Substitutions in a minibinder against a DUF2835 protein

The target is a DUF2835 domain-containing protein from Gammaproteobacteria.

Target sequence: MNTAIVNLYIPKDEYLKVYAGAAKSVHAISTDGRSIRFPAEILRKYVTHQGIDGRFAIYFDTNNRFQKIERI

Starting binder sequence: SEIYSVSDKLRENESLSEEEIKKLLKKLYKLVKEILSEKEINKIFKDYKKILKSFGVEVSEDDSFEEVLEKGKEYLPPFLLLVEYYVDKQ

Predicted structure:
Amino acid sequence: MNTAIVNLYIPKDEYLKVYAGAAKSVHAISTDGRSIRFPAEILRKYVTHQGIDGRFAIYFDTNNRFQKIERI
Amino acid sequence: SEIYSVSDKLRENESLSEEEIKKLLKKLYKLVKEILSEKEINKIFKDYKKILKSFGVEVSEDDSFEEVLEKGKEYLPPFLLLVEYYVDKQ
């Protein structure tokens, strides 16, 4: 299982406009410099009144398919 | 504000029963009615249905508000953000 650590900041307007009704994936750069892409829906439980603002561990299988996300 | 307090409780719902969640949602609705018009509240529900459809949740035009919230209970935090967004525009 491969792990990427990301720091995500998506303002509330952008989340609602792009990730809650328009686009289905997030492109991010991990702390170790890798470009990663994952489904925006996995962030749904971390949405606050400010949007998304946090540090996350994202787990992928050996085929680079998303497995799970954790807030750290 | 009291709306944000209720929203925060709903976001931390792992220890809440379904009855407690429904009670908090009814409280949120009453608070929102004091600030937003019926037109704005209906817009929130239309936007939420659109958000759920974009996430692949099957909702119909005939679903009641309670049915939409039940079908979208995994997406309650986005609903709360949507509510807060419209409230903040006042």

All structures and effects described here come from comparing computed predictions, and none has been measured.

What happens when the starting binder takes F55W, Y75W and L81Q together? Computed binding goes down sharply, and the variant cannot be placed reliably on the target. In the starting design, L81 of helix 5 nestles among the target's K12, Y15, L16, V47 and H49. A polar glutamine probably suits this largely greasy patch poorly, though the two bulky tryptophans could also crowd the area around target E41.

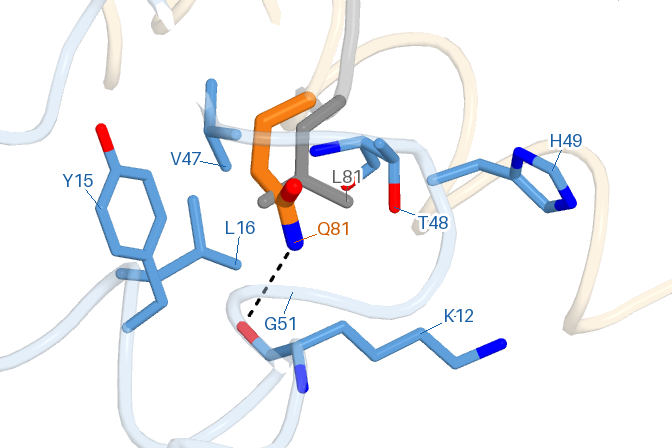
L81Q is shown with the old side chain in gray, the new one in orange and target residues, including Y15, L16 and V47, in blue. Only one of the repeated predictions is pictured each time, with dashes for its possible hydrogen bonds; the description keeps to bonds found in a majority of the models.

How does the binder fare with P77N and P78D in helix 5? The pair is predicted to diminish binding greatly. Binder P77 rests against target R44, K45 and V47, and P78 against Y15 and R44. No dependable arrangement emerges for the variant, but trading two rigid, nonpolar rings for polar side chains may cost both packing and local backbone shape.

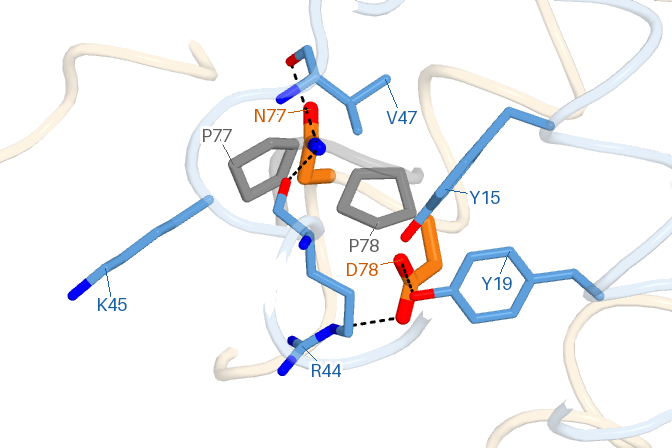
P77N and P78D are shown near target Y15, Y19, R44, K45 and V47.

What comes of combining S54Y with L81S? Computed binding falls steeply. Binder S54, in helix 3, originally hydrogen bonds to the backbone of target A20, and tyrosine may be too large to do the same. Serine at 81 would leave much of the leucine's space empty. Either could be responsible, since the variant's fit is too uncertain to inspect.

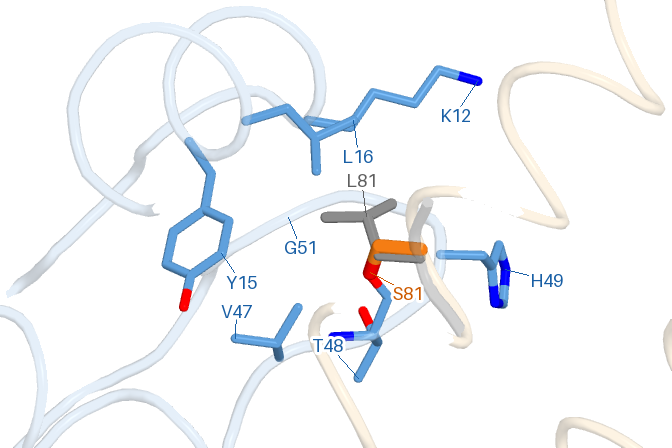
L81S is laid onto the earlier design's pose, beside target K12, Y15, L16 and V47.

And if E74F is paired with L81T? This variant is predicted to diminish binding severely and has no trustworthy placement. Binder E74, in a loop, holds target R44 through a salt bridge and a backbone hydrogen bond. Phenylalanine cannot supply the charge, while threonine at 81 is shorter and more polar than leucine, so both sites plausibly suffer.

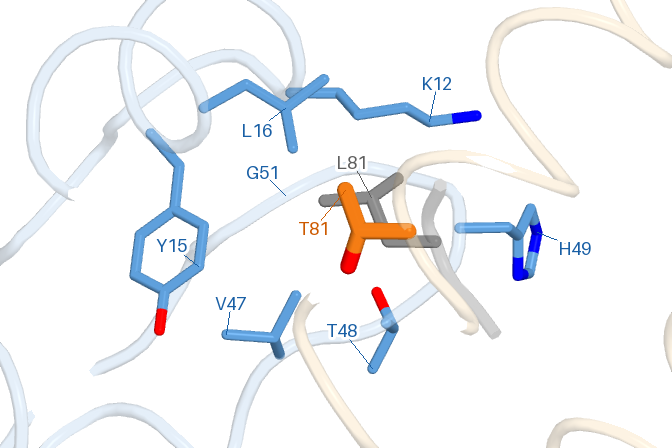
L81T is shown among target K12, Y15, L16, V47 and H49.

What do R11M and Y85L do? Computed binding goes far down, leaving the new contacts unknown. Binder R11, in helix 1, hydrogen bonds to the backbone of target V47 and leans on T48, while Y85 in helix 5 lies against target L16. Methionine cannot donate that hydrogen bond, and leucine offers less surface than tyrosine, but their effects cannot be separated.

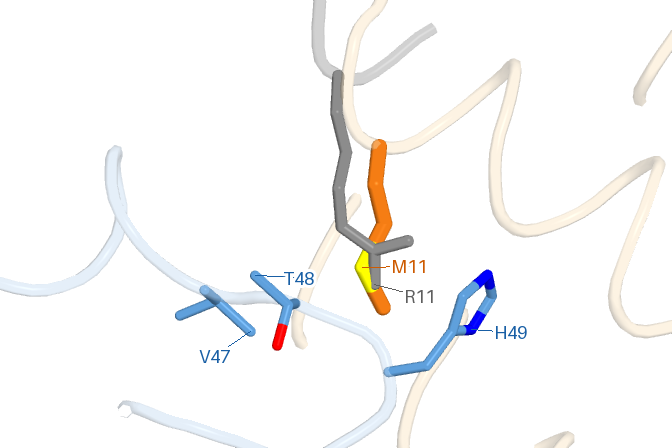
R11M is shown beside target V47, T48 and H49.

How do Y4H and R11T, both in helix 1, affect the design? They are predicted to diminish binding by a wide margin, and no clear docking results. Binder Y4 touches target H49, next to the stretch that R11 contacts. Both replacements are shorter, so helix 1 may no longer reach this target loop.

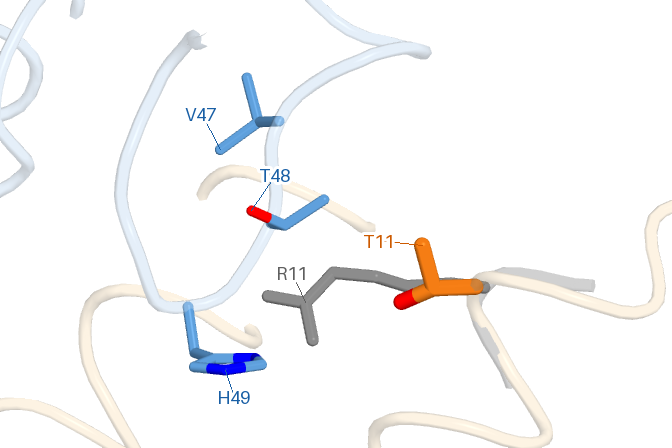
R11T is overlaid on the earlier design's pose, with target V47, T48 and H49.

What about two histidines, F55H and L81H? Computed binding drops heavily, and the binder's position becomes uncertain. F55 in helix 3 ordinarily lies against target A20 and E41. Histidine keeps a ring there but is more polar, and at 81 it differs from leucine in both shape and polarity. Weaker hydrophobic packing is a reasonable guess.

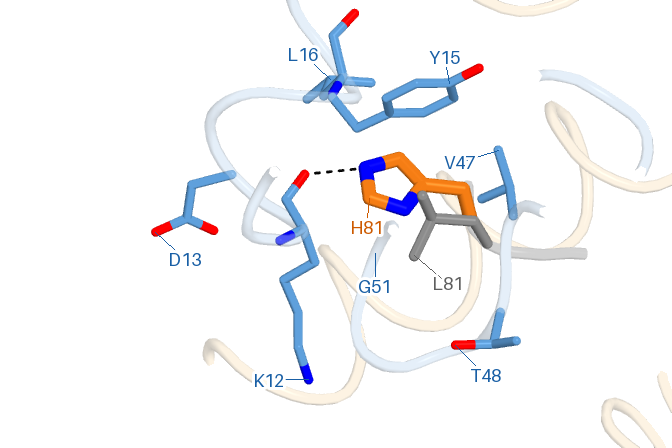
L81H is shown near target K12, Y15, L16 and V47.

Where does S54N with P78A lead? Computed binding goes down a long way, with no credible complex, so the starting design is still the running best. Asparagine could disturb the serine's hydrogen bond to target A20, while alanine offers target Y15 and R44 less surface than proline does. This variant alone cannot say which matters.

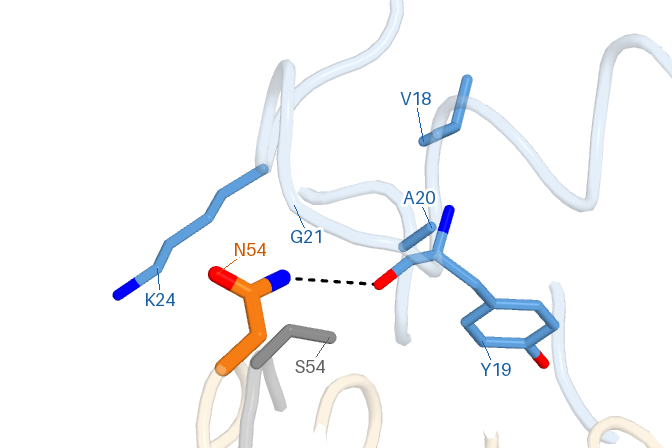
S54N is shown with target Y19, A20, G21 and K24.

What if S54N comes with D88E? This pair is predicted to boost binding, and both substitutions enter the running best. In place of the serine's bond to target A20, N54 hydrogen bonds to the backbone of Y19, touches A22 and uses its own backbone to bond with K24. E88 in helix 5 keeps the salt bridge to target K12, and binder F55 gains contact with target A40. The wider reach of N54 may help, and P78A now looks the likelier culprit in the previous variant.

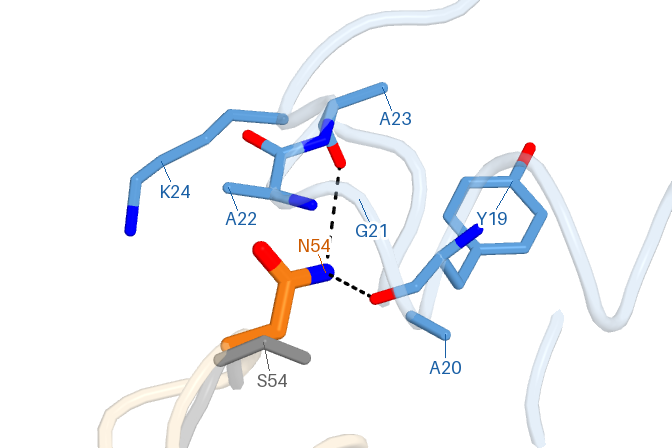
S54N is shown along the target stretch from Y19 to K24.

How does this running best respond to N54S, F55S and E84Q? Computed binding plunges, and the variant has no well-defined position. The substitutions undo the new asparagine, remove the ring lying on target A40 and E41, and neutralize a helix 5 residue beside target H49. Losing the ring may be costly, but any of the three could contribute.

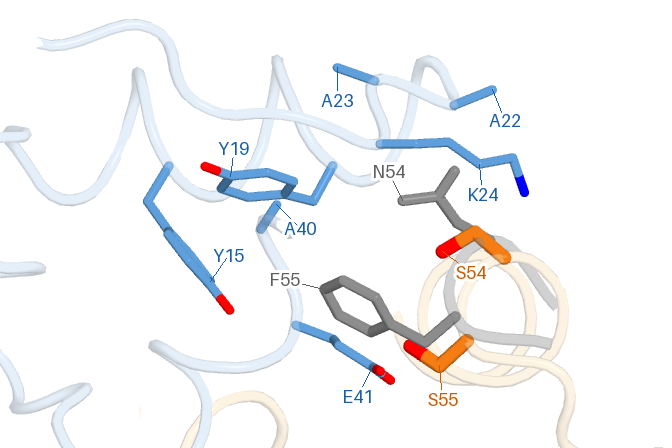
N54S and F55S are laid onto the earlier design's pose, near target Y19, K24, A40 and E41.

What is the effect of L81M with E88Y? The pair is predicted to diminish binding greatly, with no reliable fit. Tyrosine at 88 gives up the salt bridge to target K12. Methionine keeps position 81 hydrophobic, so either leucine's branched shape matters against target L16 and V47, or the lost charge does, or both.

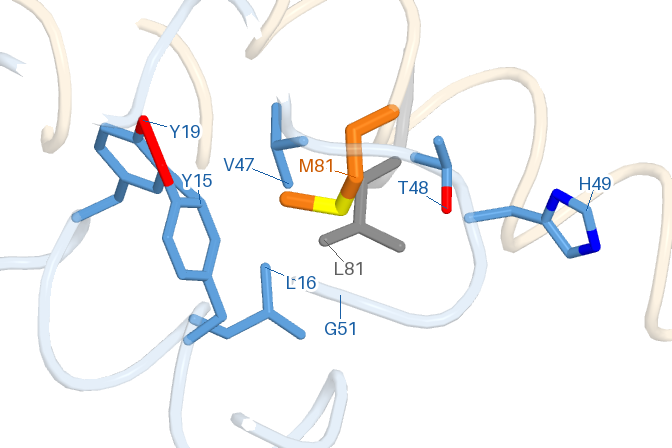
L81M is shown among target Y15, L16, V47 and H49.

How do L82E and E84Y play out in helix 5? Computed binding goes down drastically, and the new contacts cannot be read. Binder L82 meets target L16, a pairing of two nonpolar side chains that a charged glutamate would probably spoil. Tyrosine at 84 also puts a large ring where an acid lay against target H49.

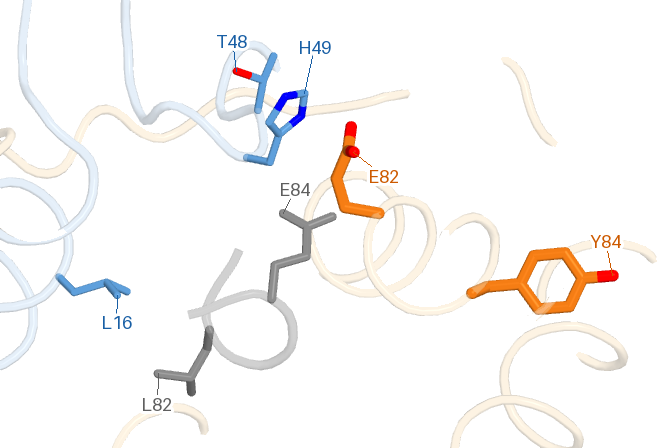
L82E and E84Y are overlaid on the earlier design's pose, with target L16, T48 and H49.

What follows from R11F and N13Y in helix 1? Computed binding goes up, and both are carried forward. F11 gives up the arginine's hydrogen bond to the target backbone but spreads across V47, T48 and H49. Binder D8 gains a hydrogen bond to target H49, while P77 loses touch with target K45. Position 13 makes no lasting target contact before or after, so the flat ring at 11 is the more plausible contributor, though it is not tested alone.

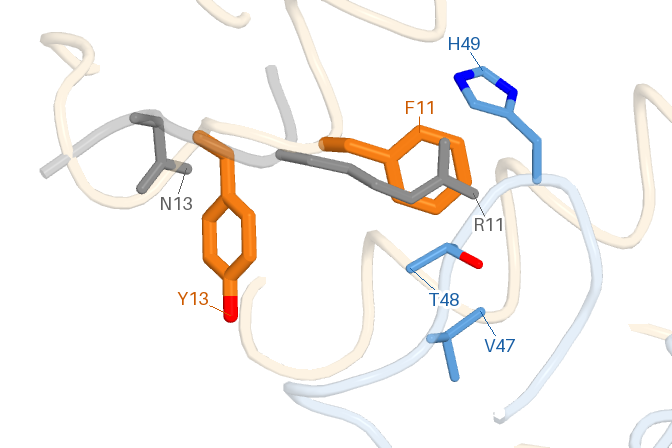
R11F and N13Y are shown with target V47, T48 and H49.

What happens with F55Y, P78M and Y85K? The trio is predicted to boost binding and joins the running best. Y55 keeps contact with target E41 and exchanges A20 and A40 for Y19 and K24. M78 stays on target Y15 and leaves R44 for L16 and Y19. K85 touches only target D13, whereas the tyrosine in the preceding design also reached K12, L16 and K17. Binder I51 and N54 shift from target A20 to Y19 as well, so closer enclosure of Y19 may explain the gain, with no single substitution clearly responsible.

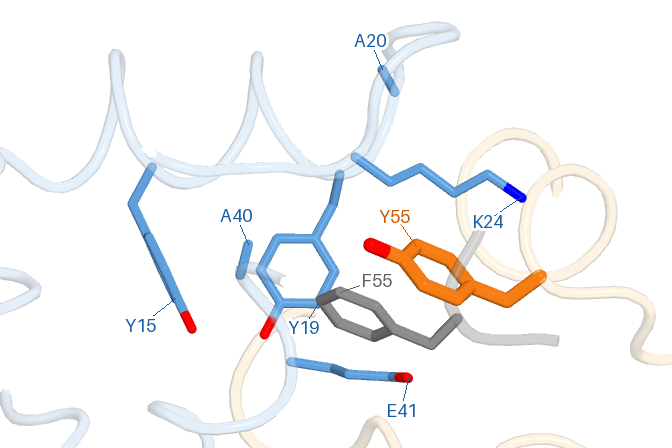
F55Y is shown near target Y19, A20, K24, A40 and E41.

How does the design fare with S1N and F11R? Computed binding goes down sharply. Arginine regains its hydrogen bond to the backbone of target V47 and touches V47 and T48, but it does not cover H49. Binder P77 also loses contact with target V47. Since position 1 has no stable contact in either form, the result suggests that the ring at 11 is worth more than the hydrogen bond.

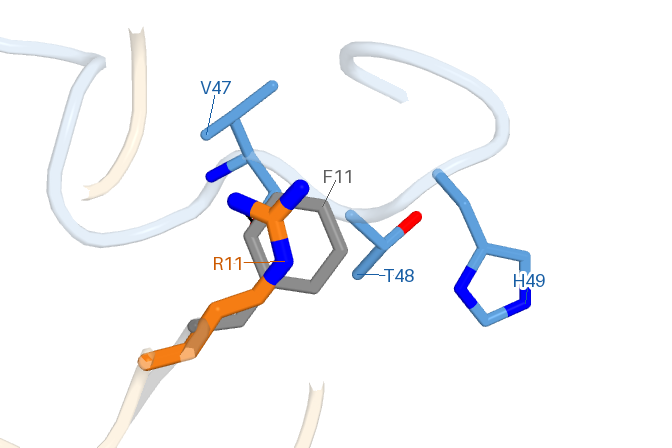
F11R is shown beside target V47, T48 and H49.

What do Y55N and L81H bring? They are predicted to diminish binding severely, leaving no convincing placement. Asparagine removes the ring that lies against target Y19, K24 and E41, and histidine again puts a polar group by target L16 and V47. Both probably erode packing, and neither is kept.

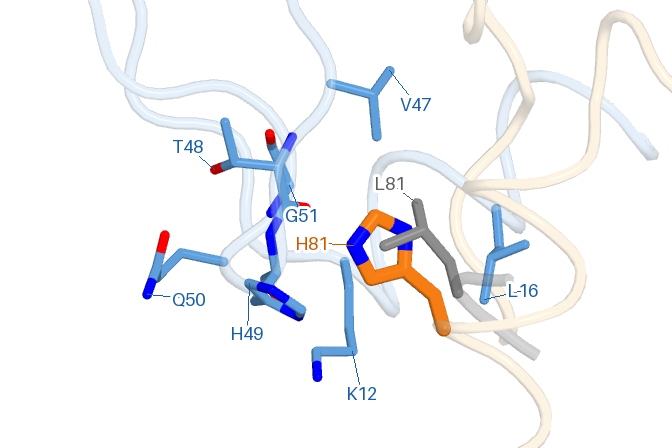
L81H is laid onto the earlier design's pose, among target K12, L16, V47 and H49.

What is the result of S7T with Y75F? Computed binding goes up, making this variant the running best. Position 7 in helix 1 only grazes target H49 with either side chain. At loop position 75, removing the hydroxyl ends the hydrogen bond to target E41 and the contact with R44, while the ring stays on Y19. The contacts do not explain the gain, although a partly buried hydroxyl may cost more in lost hydration than its bond repays.

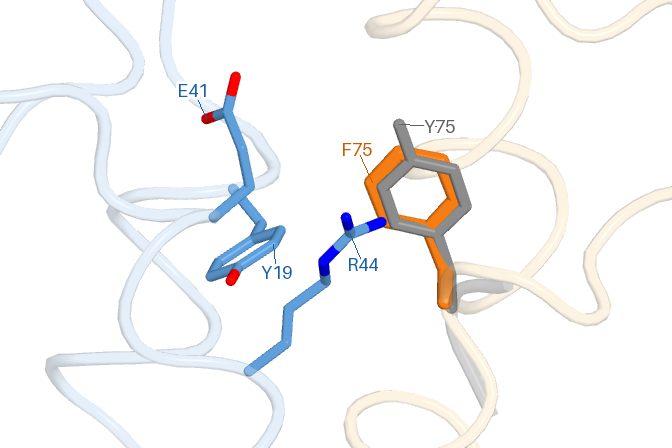
Y75F is shown with target Y19, E41 and R44.

And what of L25F with F75Y? The pair is predicted to diminish binding and is set aside. Tyrosine recovers its contacts with target E41 and R44, while binder E14 loses touch with target K45. Position 25 in helix 2 makes no persistent target contact. The outcome agrees with a preference for phenylalanine at 75, though L25F could act by altering the binder's own packing.

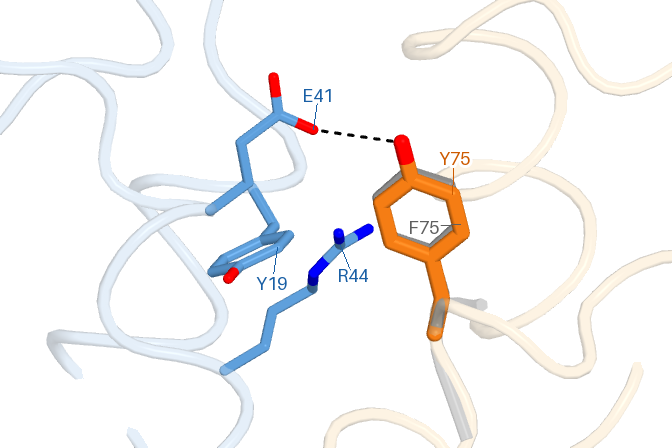
F75Y is shown beside target Y19, E41 and R44.

What happens when F11R accompanies M78F? Computed binding falls steeply. R11 bonds to the backbone of target V47 but loses the ring's packing against V47 and H49. F78 keeps target Y15 and trades L16 and Y19 for A20 and R44, while binder I51 and F75 also come away from Y19. A rigid ring may fit here less well than flexible methionine, but F11R has already accompanied a large drop without it.

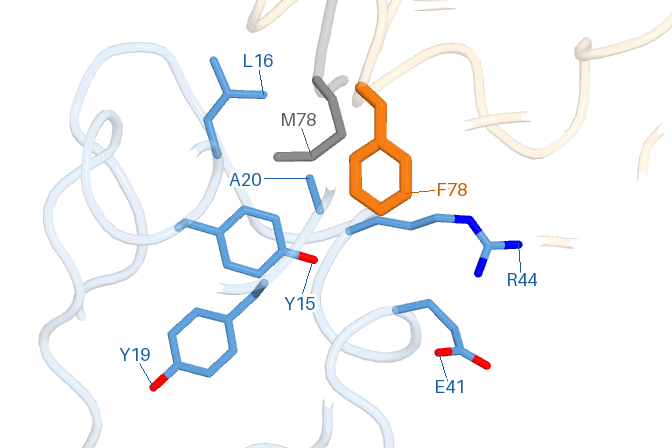
M78F is shown among target Y15, L16, Y19, A20 and R44.

Which design is best overall? It is the variant that added S7T and Y75F to S54N, D88E, R11F, N13Y, F55Y, P78M and Y85K. Its computed binding is far above that of the starting design, and its interface is predicted with confidence.

Final binder sequence: SEIYSVTDKLFEYESLSEEEIKKLLKKLYKLVKEILSEKEINKIFKDYKKILKNYGVEVSEDDSFEEVLEKGKEFLPMFLLLVEKYVEKQ

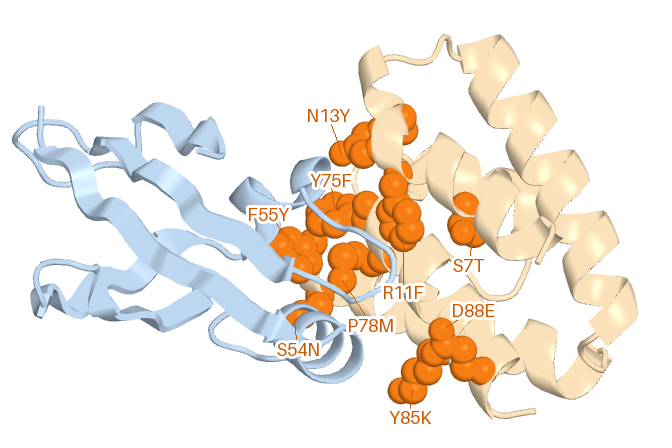
The whole final complex is shown with the target in pale blue, the binder in pale orange and the side chains that differ from the start as orange spheres.

What does this target want from a binder? The predictions favor a nonpolar center on helix 5, with L81 against target K12, L16 and V47, L82 against L16, M78 across Y15, L16 and Y19, and P77 against R44 and V47. Target Y19 is further surrounded by binder I51, Y55 and F75, while N54 supplies hydrogen bonds to the nearby target backbone. At the target loop from V47 to H49, they favor phenylalanine at binder position 11, with Y4, D8 and E84 also meeting H49. Complementary charges complete the interface, binder E88 pairing with target K12 and binder K85 with target D13.

What do the predictions advise against? Every variant that replaces L81 loses heavily in computed binding, even with methionine. So do those with serine, asparagine, histidine or tryptophan at 55, aspartate, alanine or phenylalanine at 78, or glutamate at 82. Because substitutions always come in groups here, these preferences remain inferences. At 11 and 75, the predictions favor keeping a plain aromatic ring over restoring a hydrogen bond with arginine or tyrosine.